# Editing a nanobody against a bacterial ribonuclease HI family protein

Target sequence: MTQALKIFCDGGARGNPGPAAIGFVIYNQQGELIHRQGIAIGKATNNVAEYQGVIHSLKWLKQNYLNKYKPTMINFNLDSKLVVNQLSGLFKIKKPHLQKLVLLIKQLERELVVPVTYCYIPREKNYLADQLLNQALDQLMS

Starting nanobody, numbered sequentially along the chain: QVQLVETGGGLVQPGGSLRLSCTASGFTISRSDMTWYRQAPGKQRELVAVIEPDGFSFNYTDSVRGRFTISRDNTKNMVYLQMNSLKPEDTAVYYCNVYPFDSWGQGTQVTVSS

Co-folded model of the target and the binder:
């Protein structure tokens, strides 16, 4: 069986830098929920957290999904045009620490052996990923 | 063919209550996140509430938190929105949907006015 996966992910920090988290949710082509998770990632900037959201999503898929199933493609939906354009190869990355994160993402993409695409979505359509990251931050602070 | 039909809208005074229903056909909702959106005149459609497949995990946009309750009945393939303490700013066409699909039915009109 072949089918596309839709991933919604986001990352954010309380402070820039500050306590940071990521959230991601994965659906199959039929709109059925595969997985959702919020993860605190320590101190980071908002930009770093956004890239970390993609990294955590790819690692989860490699470890937990792709050993059993082979989707036709993986479509990331992100609410940062900058991150989408950088991961799609349209914008150059000047900051070395962000370059390292993009290189890791590209290595993970190659290891998956499944096409990966990145699409921009408005922030209001990424509500669930945002909620997951904030729940992770709330749990950290309690 | 997935179809979602919203019912239960109407005219209500401020402070009143309405219960919206969403009937799904051509698709079994039991494993999907189900949503309510609304669109007020001249505004963009906005998310109101989300309910996860298990029926126990849900969330609301801030403006309706504490006043609206989303629920689901997977055996009837239905989703509900109980709206209490209605305000004029809740006036909108309400739509249900399967998150994250971008396919919309006709919706149901809710009008809150004296």
């Amino acid at each position: 069986m072949t089918q596309a996966l839709k991933i919604f992910c986001d990352g954010g920090a309380r402070g820039n830098p500050g306590p940071a988290a990521i959230g991601f949710v994965i659906y199959n082509q039929q709109g059925e929920l595969i997985h959702r998770q919020g993860i605190a990632i320590g101190k980071a900037t908002n930009n770093v957290a956004e890239y970390q959201g993609v990294i955590h999503s790819l690692k989860w898929l490699k470890q937990n999904y792709l050993n059993k199933y082979k989707p036709t493609m993986i479509n990331f939906n992100l609410d940062s045009k900058l991150v989408v354009n950088q991961l799609s190869g349209l914008f150059k990355i000047k900051k070395p620490h962000l370059q390292k994160l993009v290189l890791l993402i590209k290595q993970l993409e190659r290891e998956l052996v499944v096409p990966v695409t990145y699409c921009y979505i408005p922030r209001e359509k990424n509500y669930l990923a945002d909620q997951l990251l904030n729940q992770a931050l709330d749990q950290l602070m309690s | 063919q997935v179809q979602l039909v919203e019912t239960g809208g109407g005219l209500v005074q401020p402070g009143g209550s309405l219960r919206l229903s969403c009937t799904a056909s051509g698709f079994t909702i039991s494993r999907s996140d189900m949503t309510w959106y609304r669109q007020a005149p001249g505004k963009q459609r906005e998310l109101v509430a989300v309910i996860e497949p298990d029926g126990f995990s849900f969330n609301y946009t801030d403006s309706v938190r504490g006043r609206f309750t989303i629920s689901r009945d997977n055996t009837k393939n239905m989703v509900y929105l109980q709206m209490n303490s209605l305000k004029p700013e809740d006036t909108a066409v309400y739509y249900c949907n399967v998150y994250p699909f971008d396919s919309w039915g006709q919706g149901t009109q809710v009008t809150v006015s004296s």

All structures and changes in binding described here were computed, not measured.

## Step 1: leucine in place of Phe58

The binder's Phe58, in CDR2, had no lasting contact with the target. The leucine variant was predicted to bind about as well as the parent sequence and was not kept. Leucine made no lasting contact either, which probably explained the indifference.

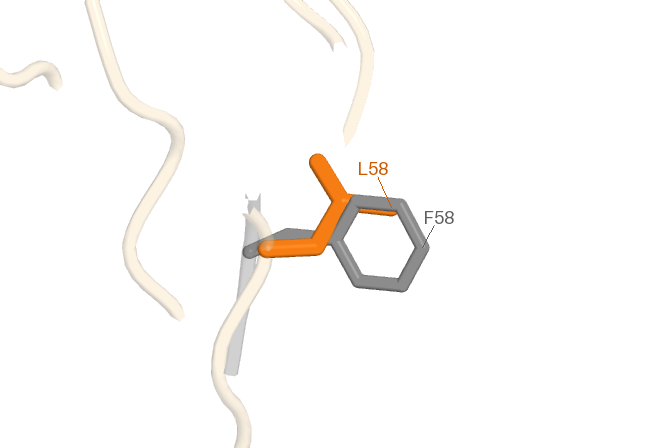
Leucine (orange) in place of Phe58 (gray), with no target residue (blue in the close-ups) near enough to draw. These views use one predicted model apiece and draw its polar contacts as dashes; the text counts only contacts that most of the models share.

## Step 2: alanine in place of Ser32

Ser32, in CDR1, hydrogen-bonded to the backbone of target Gly31. The computed verdict on alanine was detrimental. The variant could not be placed reliably on the target, plausibly because alanine lacked the hydroxyl for that bond.

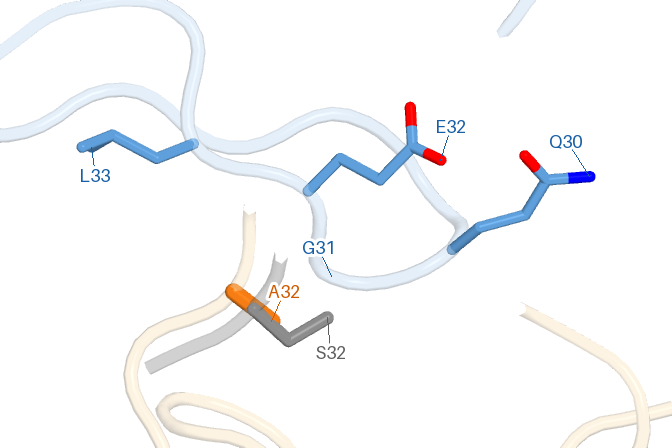
Alanine in place of Ser32, with target Gln30, Gly31, Glu32 and Leu33.

## Step 3: leucine in place of Glu52

Glu52, in CDR2, lay against target Arg36 and formed a salt bridge with it. In silico, leucine lowered affinity. No dependable binding arrangement emerged, suggesting that this parent sequence relied on the charge pair.

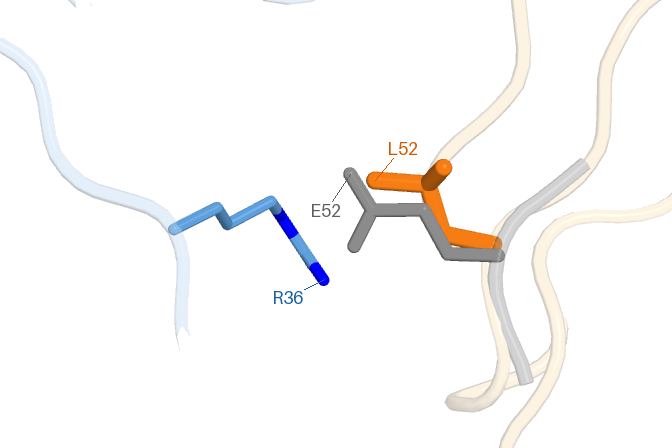
Leucine in place of Glu52, with target Arg36.

## Step 4: serine in place of Asp102

Asp102, in CDR3, formed a salt bridge with target Lys125. Predicted binding deteriorated with serine. The complex became uncertain, probably because a neutral hydroxyl could not replace the attraction between opposite charges.

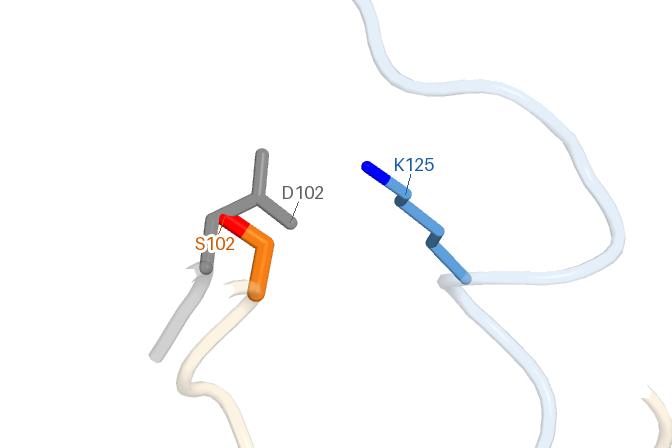
Serine in place of Asp102, with target Lys125.

## Step 5: glutamine in place of Ser32

The edit lengthened the CDR1 residue that bonded to the backbone of target Gly31. This variant was a worse predicted binder than the parent sequence, with no reliable placement. Glutamine could also donate hydrogen bonds, so polarity alone was apparently insufficient.

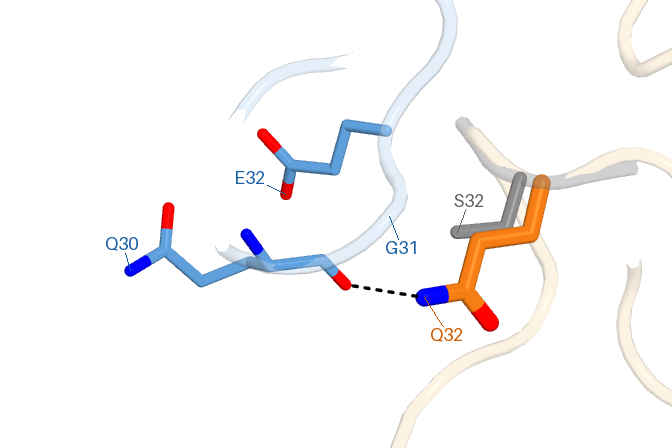
Glutamine in place of Ser32, with target Gln30, Gly31 and Glu32.

## Step 6: leucine in place of Phe101

Phe101, in CDR3, rested against the target loop at Gln30 and Gly31. Leucine was judged inconsequential for predicted binding and was not kept. It touched the same residues, so an aromatic ring seemed unnecessary.

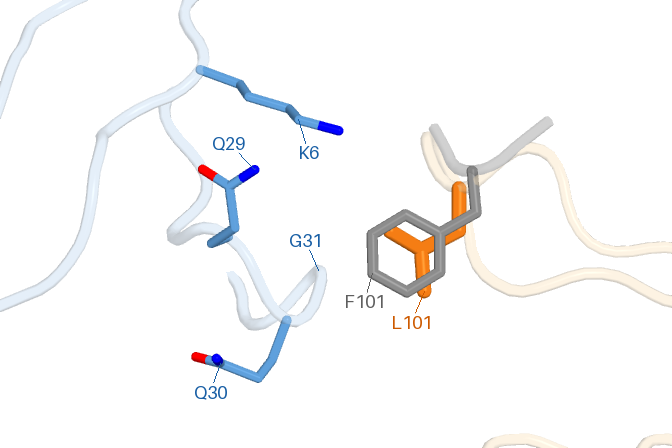
Leucine in place of Phe101, with target Lys6, Gln29, Gln30 and Gly31.

## Step 7: tyrosine in place of Asp33

Asp33, in CDR1, touched and hydrogen-bonded to target Tyr27 and formed a salt bridge with target Arg36. Tyrosine was expected to lower affinity. The model found no convincing complex, likely because a bulky, neutral ring could not serve both partners.

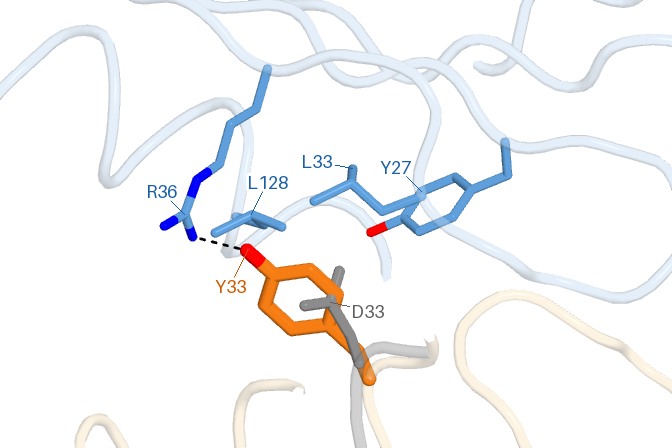
Tyrosine in place of Asp33, with target Tyr27, Leu33, Arg36 and Leu128.

## Step 8: tyrosine in place of Glu52, leucine in place of Tyr99

Glu52 paired with target Arg36, while Tyr99, in CDR3, contacted target Tyr27 and Leu128 and hydrogen-bonded to the backbone of Lys125. Modelled binding deteriorated, and the binder's placement became uncertain. Either the lost charge or the lost phenol group could have been responsible.

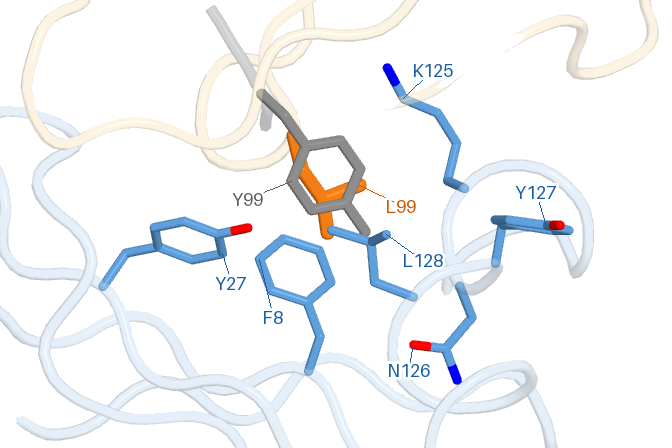
Leucine in place of Tyr99, with target Phe8, Tyr27, Lys125, Asn126, Tyr127 and Leu128.

## Step 9: leucine in place of Glu52, serine in place of Pro100

Glu52 held its salt bridge to target Arg36, and Pro100, in CDR3, sat against target Phe8 and Tyr27. The double variant was a far better predicted binder and became the parent sequence.

Leu52 lay along Arg36 without the salt bridge. Ser100 kept both aromatic neighbors, and its backbone hydrogen-bonded to target Lys6. The binder gained contacts from Asp33 to Leu128 and Val98 to Gly31, plus a hydrogen bond from Tyr99 to the Tyr127 backbone. It lost those from Pro53 to Leu33, Asn59 to Gln131 and Phe101 to Gly31.

Leu52 alone had been detrimental, so removing the rigid proline may have let CDR3 settle into a fit that accommodated it. Ser100 was never tested alone.

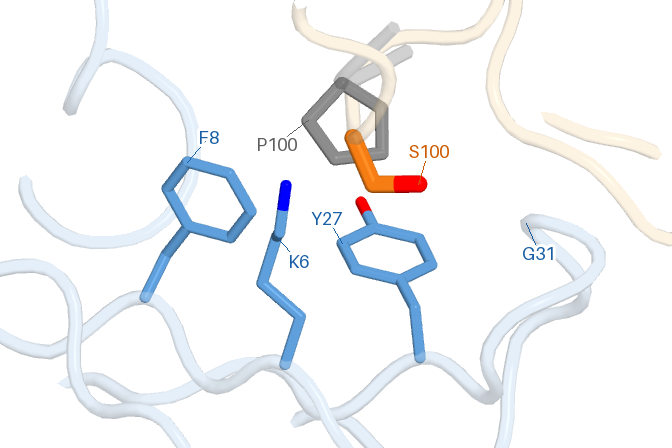
Serine in place of Pro100, with target Lys6, Phe8, Tyr27 and Gly31.

## Step 10: valine in place of Pro53

Pro53, in CDR2, no longer touched the target consistently. The computed verdict on valine was beneficial, and the edit was carried forward. Val53 met target Leu33, and Leu52 now also reached target Leu128. The gain plausibly came from this closer hydrophobic fit.

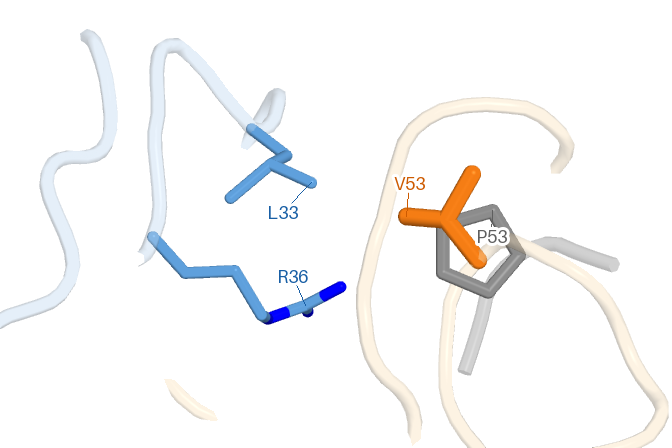
Valine in place of Pro53, with target Leu33 and Arg36.

## Step 11: arginine in place of Ser32

Ser32 still bonded to the backbone of target Gly31. In silico, arginine left affinity about the same, and serine stayed. Arg32 bonded instead to the backbone of target Gln30 and lay across Gly31 and Glu32. These contacts may have provided compensation that alanine and glutamine did not.

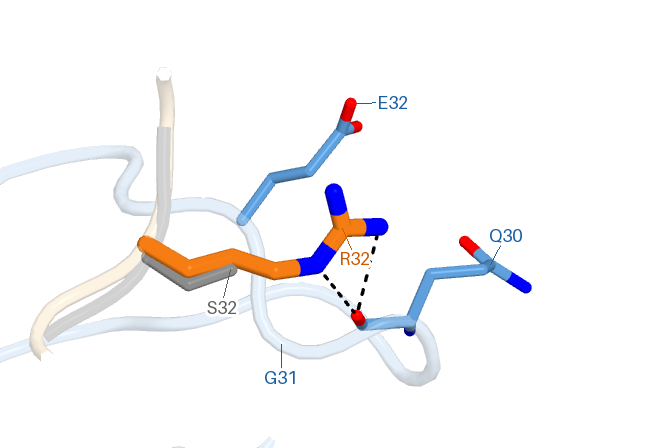
Arginine in place of Ser32, with target Gln30, Gly31 and Glu32.

## Step 12: tryptophan in place of Arg31, isoleucine in place of Asp33

Arg31, in CDR1, touched and formed a salt bridge with target Glu32, and shared a backbone hydrogen bond with target Leu33. Asp33 engaged target Tyr27, Arg36 and Leu128. Predicted binding deteriorated sharply, leaving no trustworthy complex. Both salt bridges were removed together, so neither edit could be blamed alone.

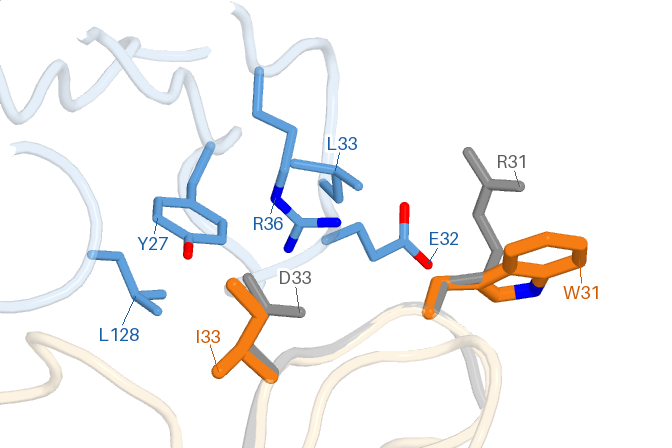
Tryptophan in place of Arg31 and isoleucine in place of Asp33, overlaid on the parent sequence's pose, with target Tyr27, Glu32, Leu33, Arg36 and Leu128.

## Step 13: histidine in place of Asp33

Here only Asp33 changed, between target Tyr27, Arg36 and Leu128. The variant was a far worse predicted binder than the parent sequence and could not be positioned reliably. Histidine could hydrogen-bond, but was larger and lacked the negative charge that Arg36 appeared to need.

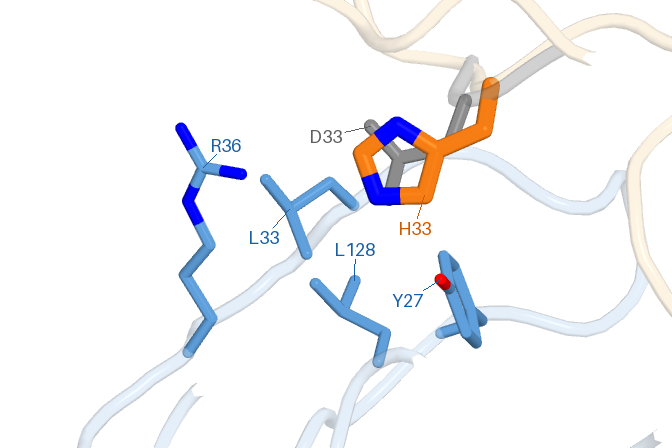
Histidine in place of Asp33, with target Tyr27, Leu33, Arg36 and Leu128.

## Step 14: methionine in place of Asp33, histidine in place of Phe101

Asp33 had the same three partners, while Phe101 touched target Gln30 and hydrogen-bonded through its backbone to Lys125. The computed verdict was strongly detrimental, with no settled binding arrangement. Earlier single edits made the loss of Asp33 the likelier cause, although His101 was never tested separately.

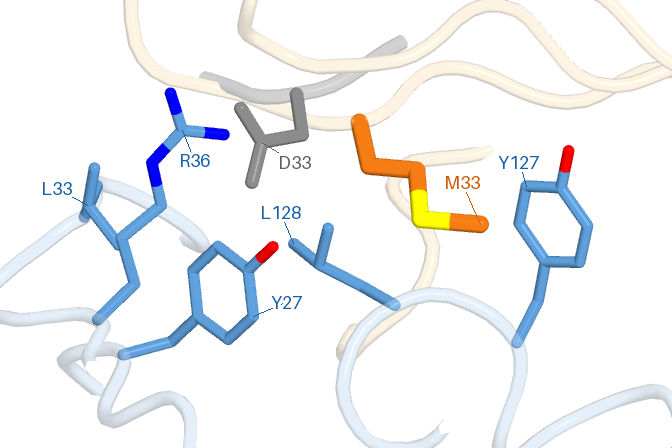
Methionine in place of Asp33, with target Tyr27, Leu33, Arg36, Tyr127 and Leu128.

## Step 15: methionine in place of Val53

Val53 rested against target Leu33. Methionine was expected to lower affinity, so valine stayed. Met53 still touched Leu33, and the contacts did not explain the loss. A compact, branched side chain may simply have fitted better than a long, flexible one.

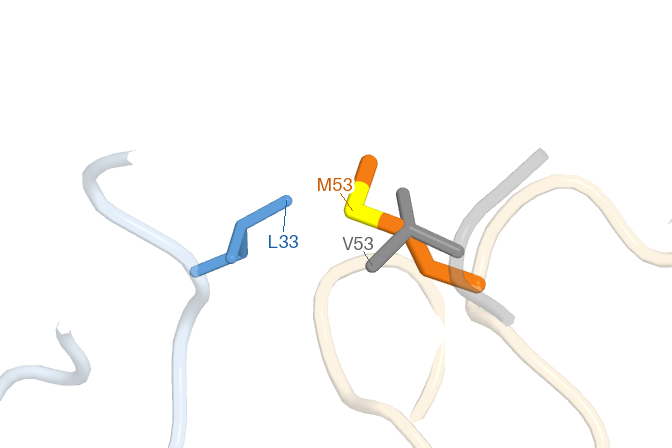
Methionine in place of Val53, with target Leu33.

## Step 16: leucine in place of Phe58

Phe58 still had no lasting target contact, but the parent sequence now carried Leu52, Val53 and Ser100. Predicted binding improved with leucine, and the edit was kept. Leu58 and framework Tyr60 both met target Tyr127, while the binder's Asn59 lost its contact and hydrogen bond with that residue. The same edit had been neutral in step 1, so its value apparently depended on the intervening edits.

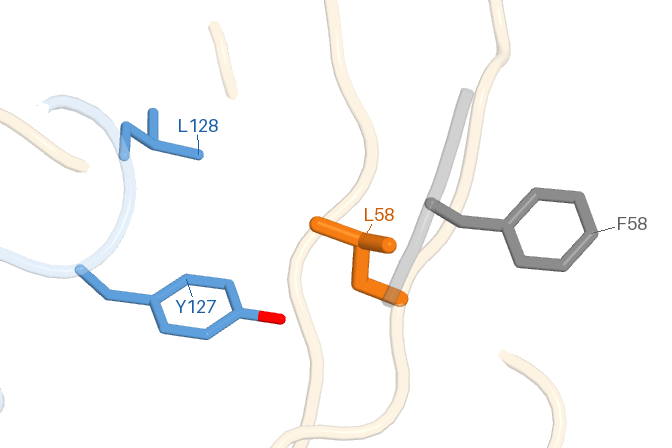
Leucine in place of Phe58, with target Tyr127 and Leu128.

## Step 17: glutamate in place of Asp33, glycine in place of Leu52

Asp33 engaged target Tyr27, Arg36 and Leu128, and Leu52 touched the latter two. The variant was a far worse predicted binder than the parent sequence and was dropped.

Glu33 kept the Tyr27 interactions and the Arg36 salt bridge but lost Leu128. Gly52 made no lasting contact, and the binder's Leu58 and Tyr60 lost Tyr127. Preserving the charge was therefore not enough. Lost nonpolar contact was a plausible cause, though the edits were not separated.

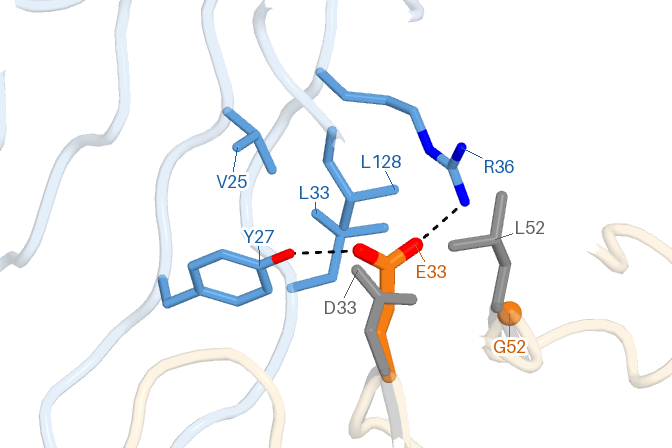
Glutamate in place of Asp33 and glycine in place of Leu52, with target Val25, Tyr27, Leu33, Arg36 and Leu128.

## The final design

The best design came from step 16 and carried Leu52, Val53, Leu58 and Ser100. It was predicted to bind far better than the starting nanobody, with a confidently modelled interface.

Final sequence: QVQLVETGGGLVQPGGSLRLSCTASGFTISRSDMTWYRQAPGKQRELVAVILVDGFSLNYTDSVRGRFTISRDNTKNMVYLQMNSLKPEDTAVYYCNVYSFDSWGQGTQVTVSS

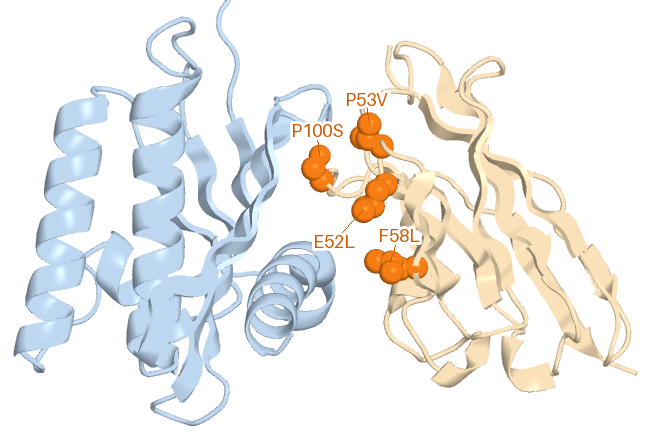
The final complex, with the target pale blue, the binder pale orange and the changed side chains as orange spheres.

## What the predictions favored

In CDR1, the predictions favored aspartate at binder position 33, bridging target Tyr27 and Arg36. Every variant that replaced it fared worse. Position 32 accepted serine or arginine, each bonded to the target's loop backbone, but not alanine or glutamine. Arg31 lay against target Glu32 and was never edited alone.

In CDR2, they favored aliphatic side chains: Leu52 against target Arg36 and Leu128, compact Val53 against Leu33, and Leu58 beside Tyr60 on Tyr127. Leu52 was favorable only alongside Ser100, and Leu58 only in the later background.

In CDR3, the favored design set Tyr99 and Ser100 against target Phe8 and Tyr27, with Tyr99 also bonding to the backbone of the helix at Lys125, Tyr127 and Leu128. Position 101 tolerated leucine as well as phenylalanine. Position 102 favored an acid near the target's lysines, initially Lys125 and finally Lys6.

The predictions argued against neutralizing Asp33 or Asp102, putting methionine at position 53, or replacing Glu52 while Pro100 remained.